# A minibinder interface on KaiB

A loop histidine, able both to stack against side chains and to hydrogen-bond with them, marks this site on KaiB, a circadian clock protein from Bacteroidota. Beside it lie a short helix carrying a proline and an arginine, and a second, largely nonpolar loop. All structures and outcomes here are computed predictions, not laboratory measurements.

Target sequence: MEDNGSLNPDNGTAGEHFNLRLFIAGSSPVSARAIKNIRDICEEFLKNRYTLEIIDAHQQPLLVRDENVTAIPMLIKKTPSPKKRLIGDFSNLEKVLIGLGIR

Starting binder, 73 residues: MSKNLSKKEKKFIKFLEKLYPKEEKKLLKILKDLEIDDKQAIEHLKLFDFFRKKMPAEEAFEIINKFIEYAAN

Predicted structure:
Amino acid sequence: MEDNGSLNPDNGTAGEHFNLRLFIAGSSPVSARAIKNIRDICEEFLKNRYTLEIIDAHQQPLLVRDENVTAIPMLIKKTPSPKKRLIGDFSNLEKVLIGLGIR
Amino acid sequence: MSKNLSKKEKKFIKFLEKLYPKEEKKLLKILKDLEIDDKQAIEHLKLFDFFRKKMPAEEAFEIINKFIEYAAN
């Protein structure tokens, strides 16, 4: 039984793909910090294996209601399972990594 | 609440008061009781204005109230 010898160039991208949704409210200072912190974390720890949607509550009030967003900013990890919801400005790296299931 | 606000911000508060006096009165009291900064308070009222355009005002109030309570922590 031979291995077909196909090399997978994607072997350099470790781990599962993360689908993330970040709820913010406009350009408030806490929203700006949340965006920066989540972008930095995704690029450092999830490079090439994440999708980040940034959702402004001013523009999508029904989505905020329908997703049961109870505080802003809120980060929702939709995948991989289990779904996780984190609240705050995400300034504590270790808490975010643990919350996302990376550590 | 109103002392450090611009003329436009004061006009917005009065506009919202005329349209939703019950909900705005409740929000203003909560913001005052929790000692929310005037500029942050205006941002919550603006968010209420956006939500009430898409859903019943009482539902919008409940959502924004939860946001205010979290911000005070």
């Amino acid at each position: 039984m031979e291995d077909n010898g196909s090399l997978n160039p994607d072997n350099g991208t470790a781990g599962e793909h993360f689908n993330l949704r970040l709820f913010i409210a406009g350009s408030s200072p806490v929203s700006a910090r949340a965006i920066k912190n989540i972008r930095d974390i995704c690029e450092e720890f999830l490079k090439n294996r994440y999708t980040l949607e940034i959702i402004d509550a001013h523009q999508q009030p029904l989505l905020v209601r329908d997703e049961n967003v109870t505080a802003i900013p809120m980060l929702i990890k939709k995948t991989p399972s289990p779904k996780k919801r984190l609240i705050g400005d995400f300034s504590n790296l270790e808490k975010v990594l643990i919350g996302l299931g990376i550590r | 609440m109103s002392k450090n606000l611009s003329k436009k911000e004061k006009k917005f508060i009065k506009f919202l008061e005329k349209l939703y006096p019950k909900e705005e009165k409740k929000l203003l009291k909560i913001l005052k009781d929790l000692e929310i900064d005037d500029k942050q308070a205006i941002e919550h009222l603006k968010l209420f204005d956006f939500f009430r355009k898409k859903m019943p005002a009482e539902e919008a109030f409940e959502i924004i109230n939860k946001f205010i309570e979290y911000a005070a922590n």

The binder meets KaiB with helix 3, helix 4 and the loop between them. Each variant is built on the incumbent, the best design so far, and compared with it. Edits carry forward only when their variant becomes the incumbent.

## Helix 4 and the nonpolar loop

F67M/Y70A replaces two aromatic residues on binder helix 4. F67 lies against target V64, V69, T70, A71 and I72, while Y70 rests on target A71 and I87. Next to the incumbent, this variant is predicted to bind far worse. It has no reliable placement on KaiB, so its contacts are unknown. Removing both rings may cost too much nonpolar contact, though the effects of the edits cannot be separated.

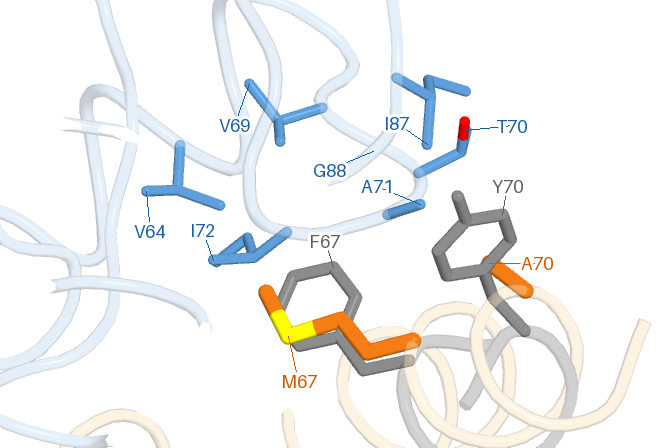
F67M/Y70A overlaid on the incumbent's pose, with old side chains gray, new ones orange, and target residues including V64, A71, I72 and I87 blue. These views use one predicted model apiece and draw its polar contacts as dashes; the description keeps to bonds found in a majority of the models.

F67L/Y70K changes the same binder pair, putting leucine in place of the ring along the target's V69–I72 loop and lysine in place of the ring on target A71 and I87. The edits are expected to weaken binding greatly, and no clear bound arrangement emerges. One possible cause is the lysine's charge, which is costly to strip of water beside nonpolar side chains.

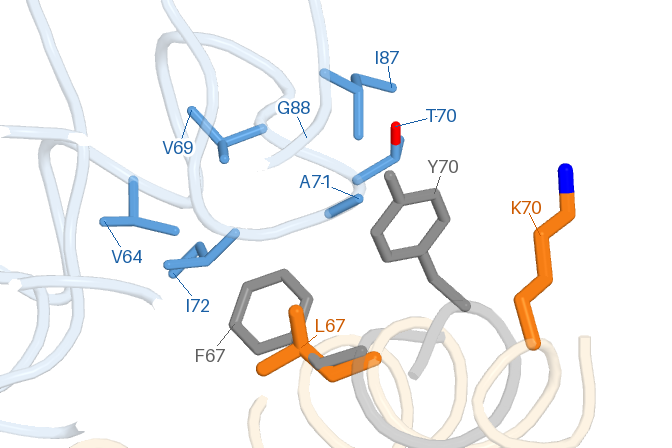
F67L/Y70K overlaid near target V64, V69–I72 and I87.

## The target helix and its flanks

F51Y/E59Y introduces two tyrosines. Binder F51, on helix 3, touches target A57, P61 and V64, and binder E59, on helix 4, lies against target R65 and forms a salt bridge with it. Applied to this binder, the edits yield a much looser predicted complex, with uncertain geometry. The added hydroxyl at position 51 may lack a partner in that nonpolar patch, and a ring at 59 may be too bulky.

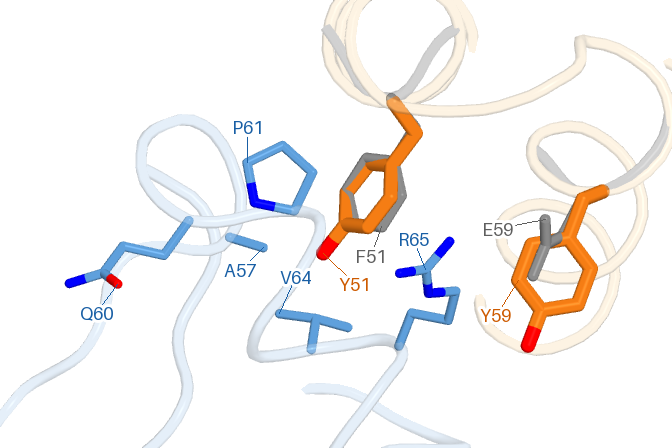
F51Y/E59Y overlaid near target A57, P61, V64 and R65.

K10E/Y70E places glutamates at binder K10, a helix 1 residue with no lasting target contact, and at Y70, which covers target A71 and I87. When evaluated, the pair hurts predicted binding badly. The binder's position is left unresolved. A carboxylate facing alanine and isoleucine is the likelier problem, although the charge reversal on helix 1 could contribute.

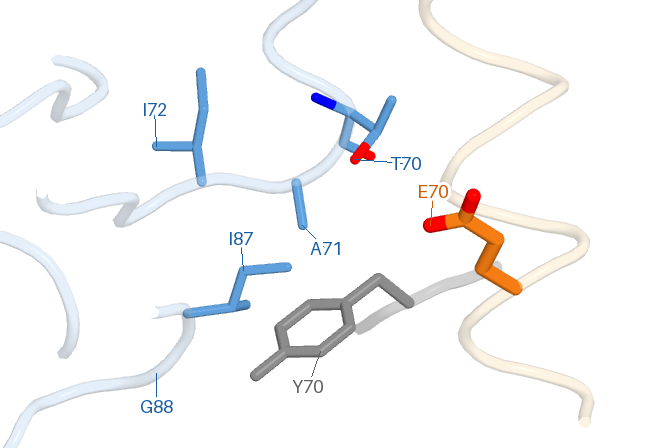
Y70E overlaid near target A71, I72 and I87.

F50Y/E59D adds a hydroxyl to the helix 3 ring that leans on target H58 and shortens the acid paired with target R65. With these edits, modelled binding weakens sharply. Both are chemically conservative, and there are no trustworthy contacts to explain the drop. Perhaps the space beside the histidine does not suit a longer aromatic side chain.

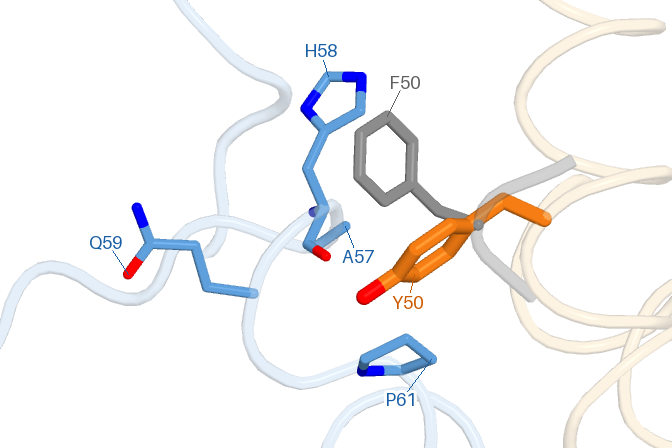
F50Y overlaid near target A57, H58, Q59 and P61.

I63W/Y70I redistributes bulk along binder helix 4, where I63 touches target R65 and Y70 touches target A71 and I87. Against KaiB, the variant is predicted to perform far worse than the incumbent. How it would dock is unclear. Tryptophan may crowd the target helix, and the branched isoleucine may fit poorly where the tyrosine sat.

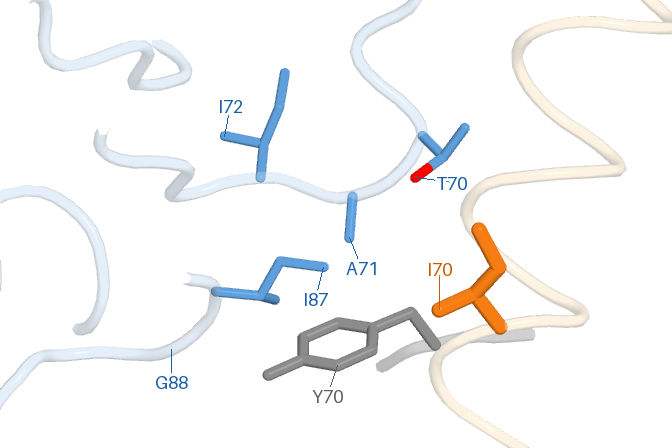
Y70I overlaid near target A71, I72 and I87.

M55A/E59L trims the binder's loop methionine, which reaches target P61 and R65, and replaces the glutamate bridged to that arginine. Compared with the incumbent, the variant binds far worse in the prediction and settles into no definite position. Alanine probably leaves the proline less covered, while leucine offers nothing polar to the arginine's charged end.

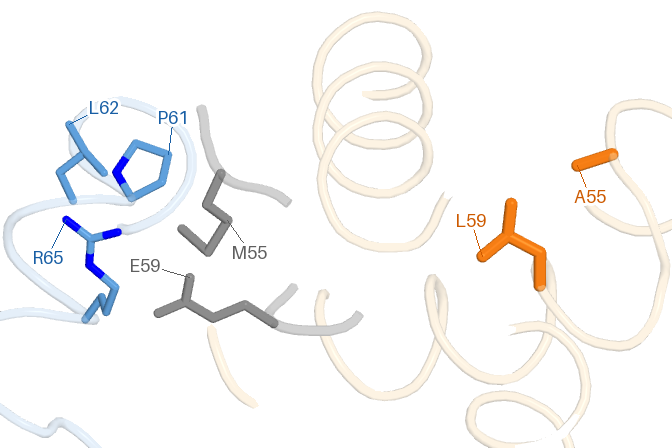
M55A/E59L overlaid near target P61, L62 and R65.

## The nonpolar loop and the histidine loop

F67L/Y70E puts leucine and glutamate where the helix 4 rings meet target V64, the V69–I72 loop and I87. It is expected to weaken binding severely, and it gives no dependable view of the interface. The glutamate is shared with K10E/Y70E, and the lysine variant fares similarly. Together they suggest that charge is unwelcome at binder position 70, and they say little about leucine at 67.

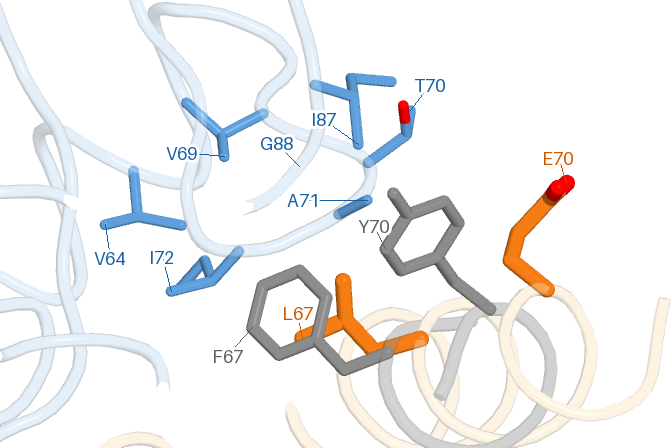
F67L/Y70E overlaid near target V64, V69–I72 and I87.

L47Q/F67N swaps two hydrophobic binder residues for amides. L47, on helix 3, sits against target A57 and H58, and F67 spans target V64 and V69–I72. These edits yield a far looser binder in the computation, with no well-defined docking. Amides need hydrogen-bond partners when buried, and these mostly nonpolar surfaces probably supply too few.

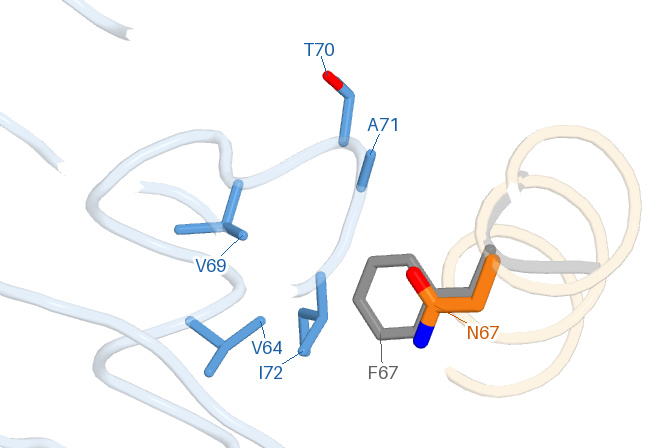
F67N overlaid near target V64, V69, T70, A71 and I72.

F50L/Y70A shrinks the binder ring on target H58 to leucine and the ring on target A71 and I87 to alanine. On evaluation, the pair helps predicted binding greatly, and the variant becomes the incumbent. L50 still touches target H58, while A70 keeps target A71 and gives up I87. Smaller uncharged side chains may let the two helices seat more comfortably. Neither edit can take the credit alone, especially as Y70A fares badly alongside F67M.

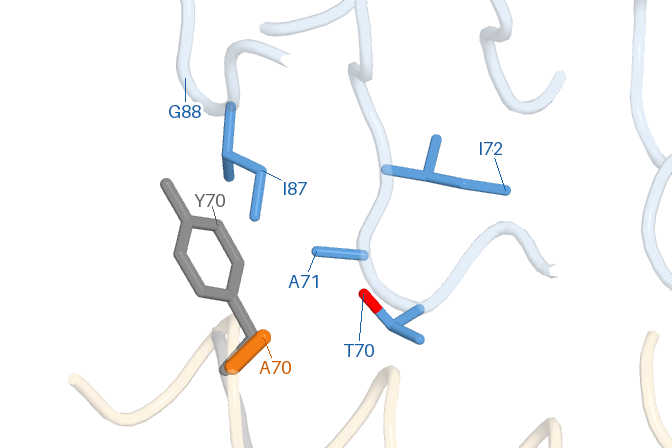
Y70A beside target T70, A71, I72 and I87.

## The connecting loop, the rim and the supporting helices

L50H/M55Q, built on the design carrying F50L/Y70A, makes two binder contacts more polar. L50 meets target H58, and M55 meets target P61 and R65. With this pair, predicted binding falls steeply and the bound geometry becomes uncertain. Glutamine is about as long as methionine but may be a poorer cover for the proline ring. Returning a ring to position 50 could also matter.

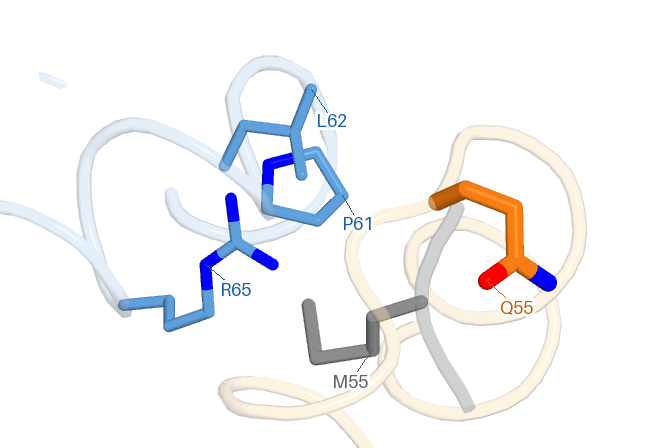
M55Q overlaid near target P61, L62 and R65.

E59L/K66Y removes two charges from binder helix 4. E59 pairs with target R65, and in this incumbent K66 rests against target T70. The variant's computed performance against KaiB is far below the incumbent's, and its contacts cannot be assigned with confidence. These positions may be partly exposed to water and better served by polar side chains, which would also fit the earlier E59L result.

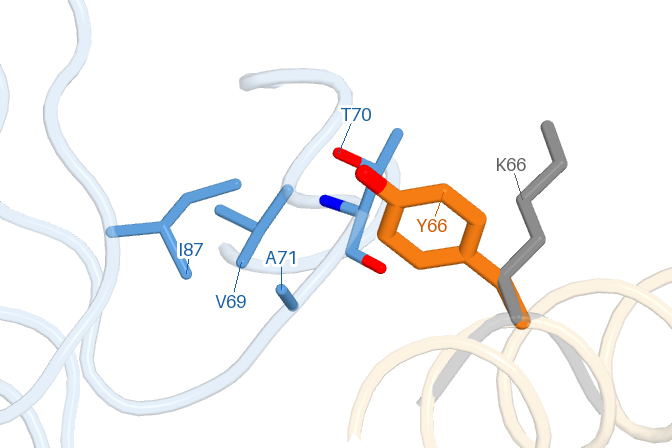
K66Y overlaid near target V69, T70, A71 and I87.

E17Y/L34M alters binder helices 1 and 2, at residues that make no consistent contact with KaiB. Next to the incumbent, the variant is predicted to bind much worse. The new side chains also stay off the target, but binder E59 loses its close packing against target R65. That small change does not explain so large a drop, and an indirect effect through the binder's fold is only a guess.

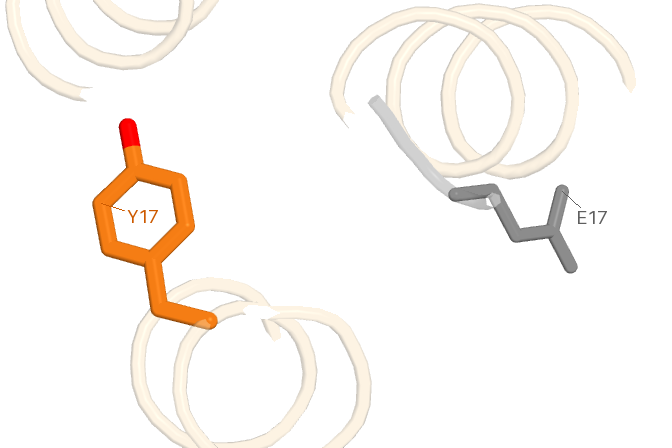
E17Y, with the earlier binder laid onto the new pose and no target residue near enough to draw.

M55Y/I63D puts a ring at the binder loop position touching target P61 and R65, and an acid in place of the isoleucine touching that arginine. The edits are expected to weaken binding markedly. No credible complex results, so nothing supports a new salt bridge from D63. Aspartate tends to destabilize helices and removes nonpolar surface, and tyrosine may be too rigid to stand in for methionine.

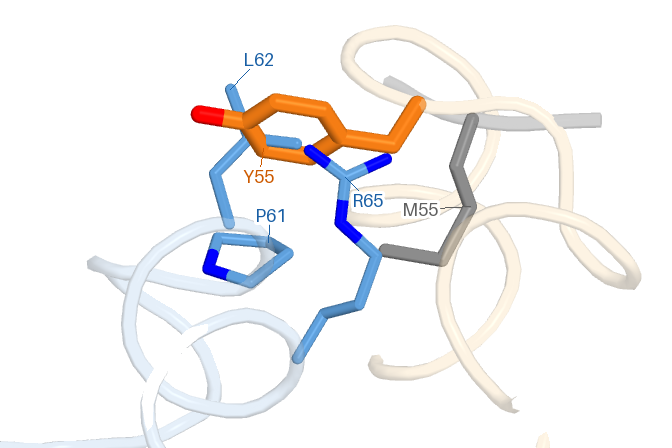
M55Y overlaid near target P61, L62 and R65.

## The contact faces of helices 3 and 4

N65S/F67L changes binder N65, which has no persistent target contact, and F67, which lies across target V64 and V69–I72. Applied to this binder, the pair yields tighter predicted binding, and both edits carry forward. S65 stays off the target. L67 keeps target T70, A71 and I72 but no longer reaches V64 or V69, and binder K66 loses its contact with target T70.

The shrinking contact patch does not itself explain the gain. Leucine may fit the loop more easily or favor the helix, and serine could contribute indirectly. The earlier F67L variants have a charged residue at binder position 70 and phenylalanine at 50, so the leucine's surroundings appear to matter.

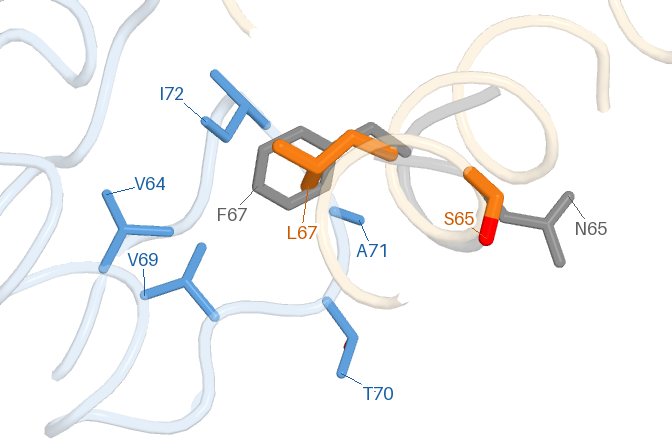
N65S/F67L with target V64, V69, T70, A71 and I72.

L47K/E59D puts a positive charge in place of the binder leucine beside target A57 and H58, and shortens the acid that bridges to target R65. When evaluated, the pair hurts modelled binding heavily and leaves the binder without a convincing placement. As with L47Q, the likely cost is a polar group at a position suited to hydrophobic packing, though neither variant isolates it.

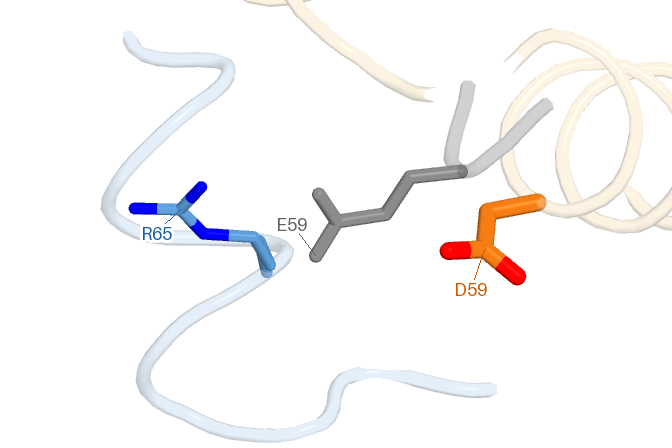
E59D overlaid near target R65.

L50S/E59D combines the same shortening of the acid on target R65 with serine in place of the leucine on target H58. With these edits, predicted binding improves, and the variant becomes the incumbent. S50 stays against target H58 and now hydrogen-bonds to it. D59 has no regular target contact, and binder M55 also lets go of target R65. The new hydrogen bond plausibly outweighs those losses, although serine is not tested alone. The salt bridge appears dispensable here, which points to the partner edits as the likelier trouble in the other E59D variants.

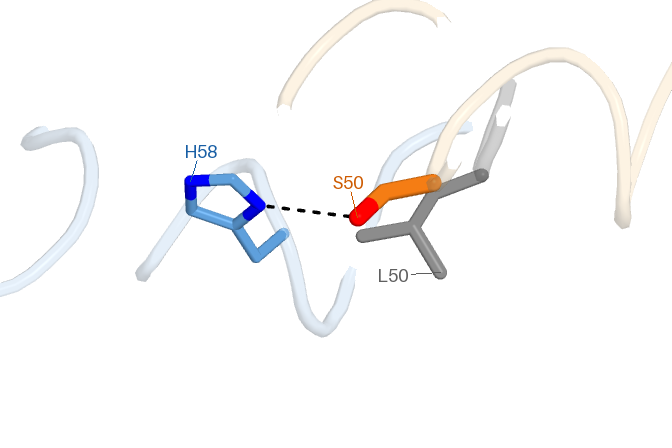
L50S beside target H58.

## The whole interface

The best design overall is this last incumbent, which differs from the start by F50S/E59D/N65S/F67L/Y70A. It is predicted to bind far better than the starting binder, and its interface is modelled with confidence.

Final sequence: MSKNLSKKEKKFIKFLEKLYPKEEKKLLKILKDLEIDDKQAIEHLKLFDSFRKKMPAEDAFEIISKLIEAAAN

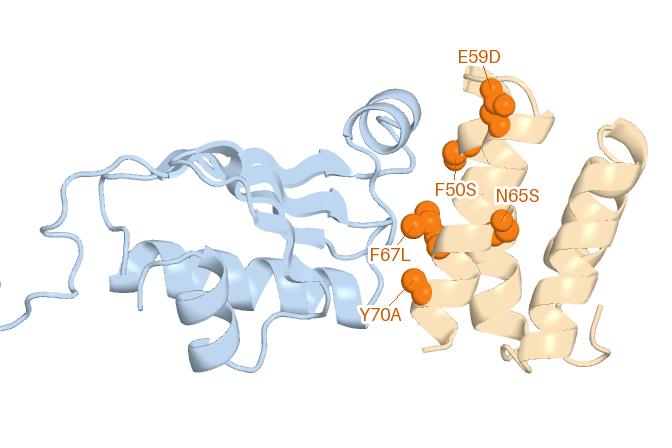
The final complex, with KaiB pale blue, the binder pale orange and the side chains that differ from the start as orange spheres.

On binder helix 3, the predictions favor hydrophobic packing around a small polar residue. L47 covers target A25, A57 and H58, F51 covers target A57, P61 and V64, and S50 supplies the hydrogen bond to target H58. Binder K54, which is never varied, lies along target P61 and L62.

Beyond that helix, they favor nonpolar side chains of moderate or small size: M55 on target P61, I63 on target R65, L67 on target T70, A71 and I72, and A70 on target A71. Binder position 59 is acidic in every favored design, but it need not reach the arginine.

The predictions argue against charge at binder position 70, polar replacements at 47, 51, 63 and 67, larger rings at 50 and 63, and leucine or tyrosine at 59. They also disfavor trading M55 for alanine, glutamine or tyrosine. Each warning rests on paired edits, and even changes away from the interface can be costly. Overall, the modelled site prefers a compact hydrophobic face with a hydrogen-bond partner for its histidine over a bulkier face that touches more of the target.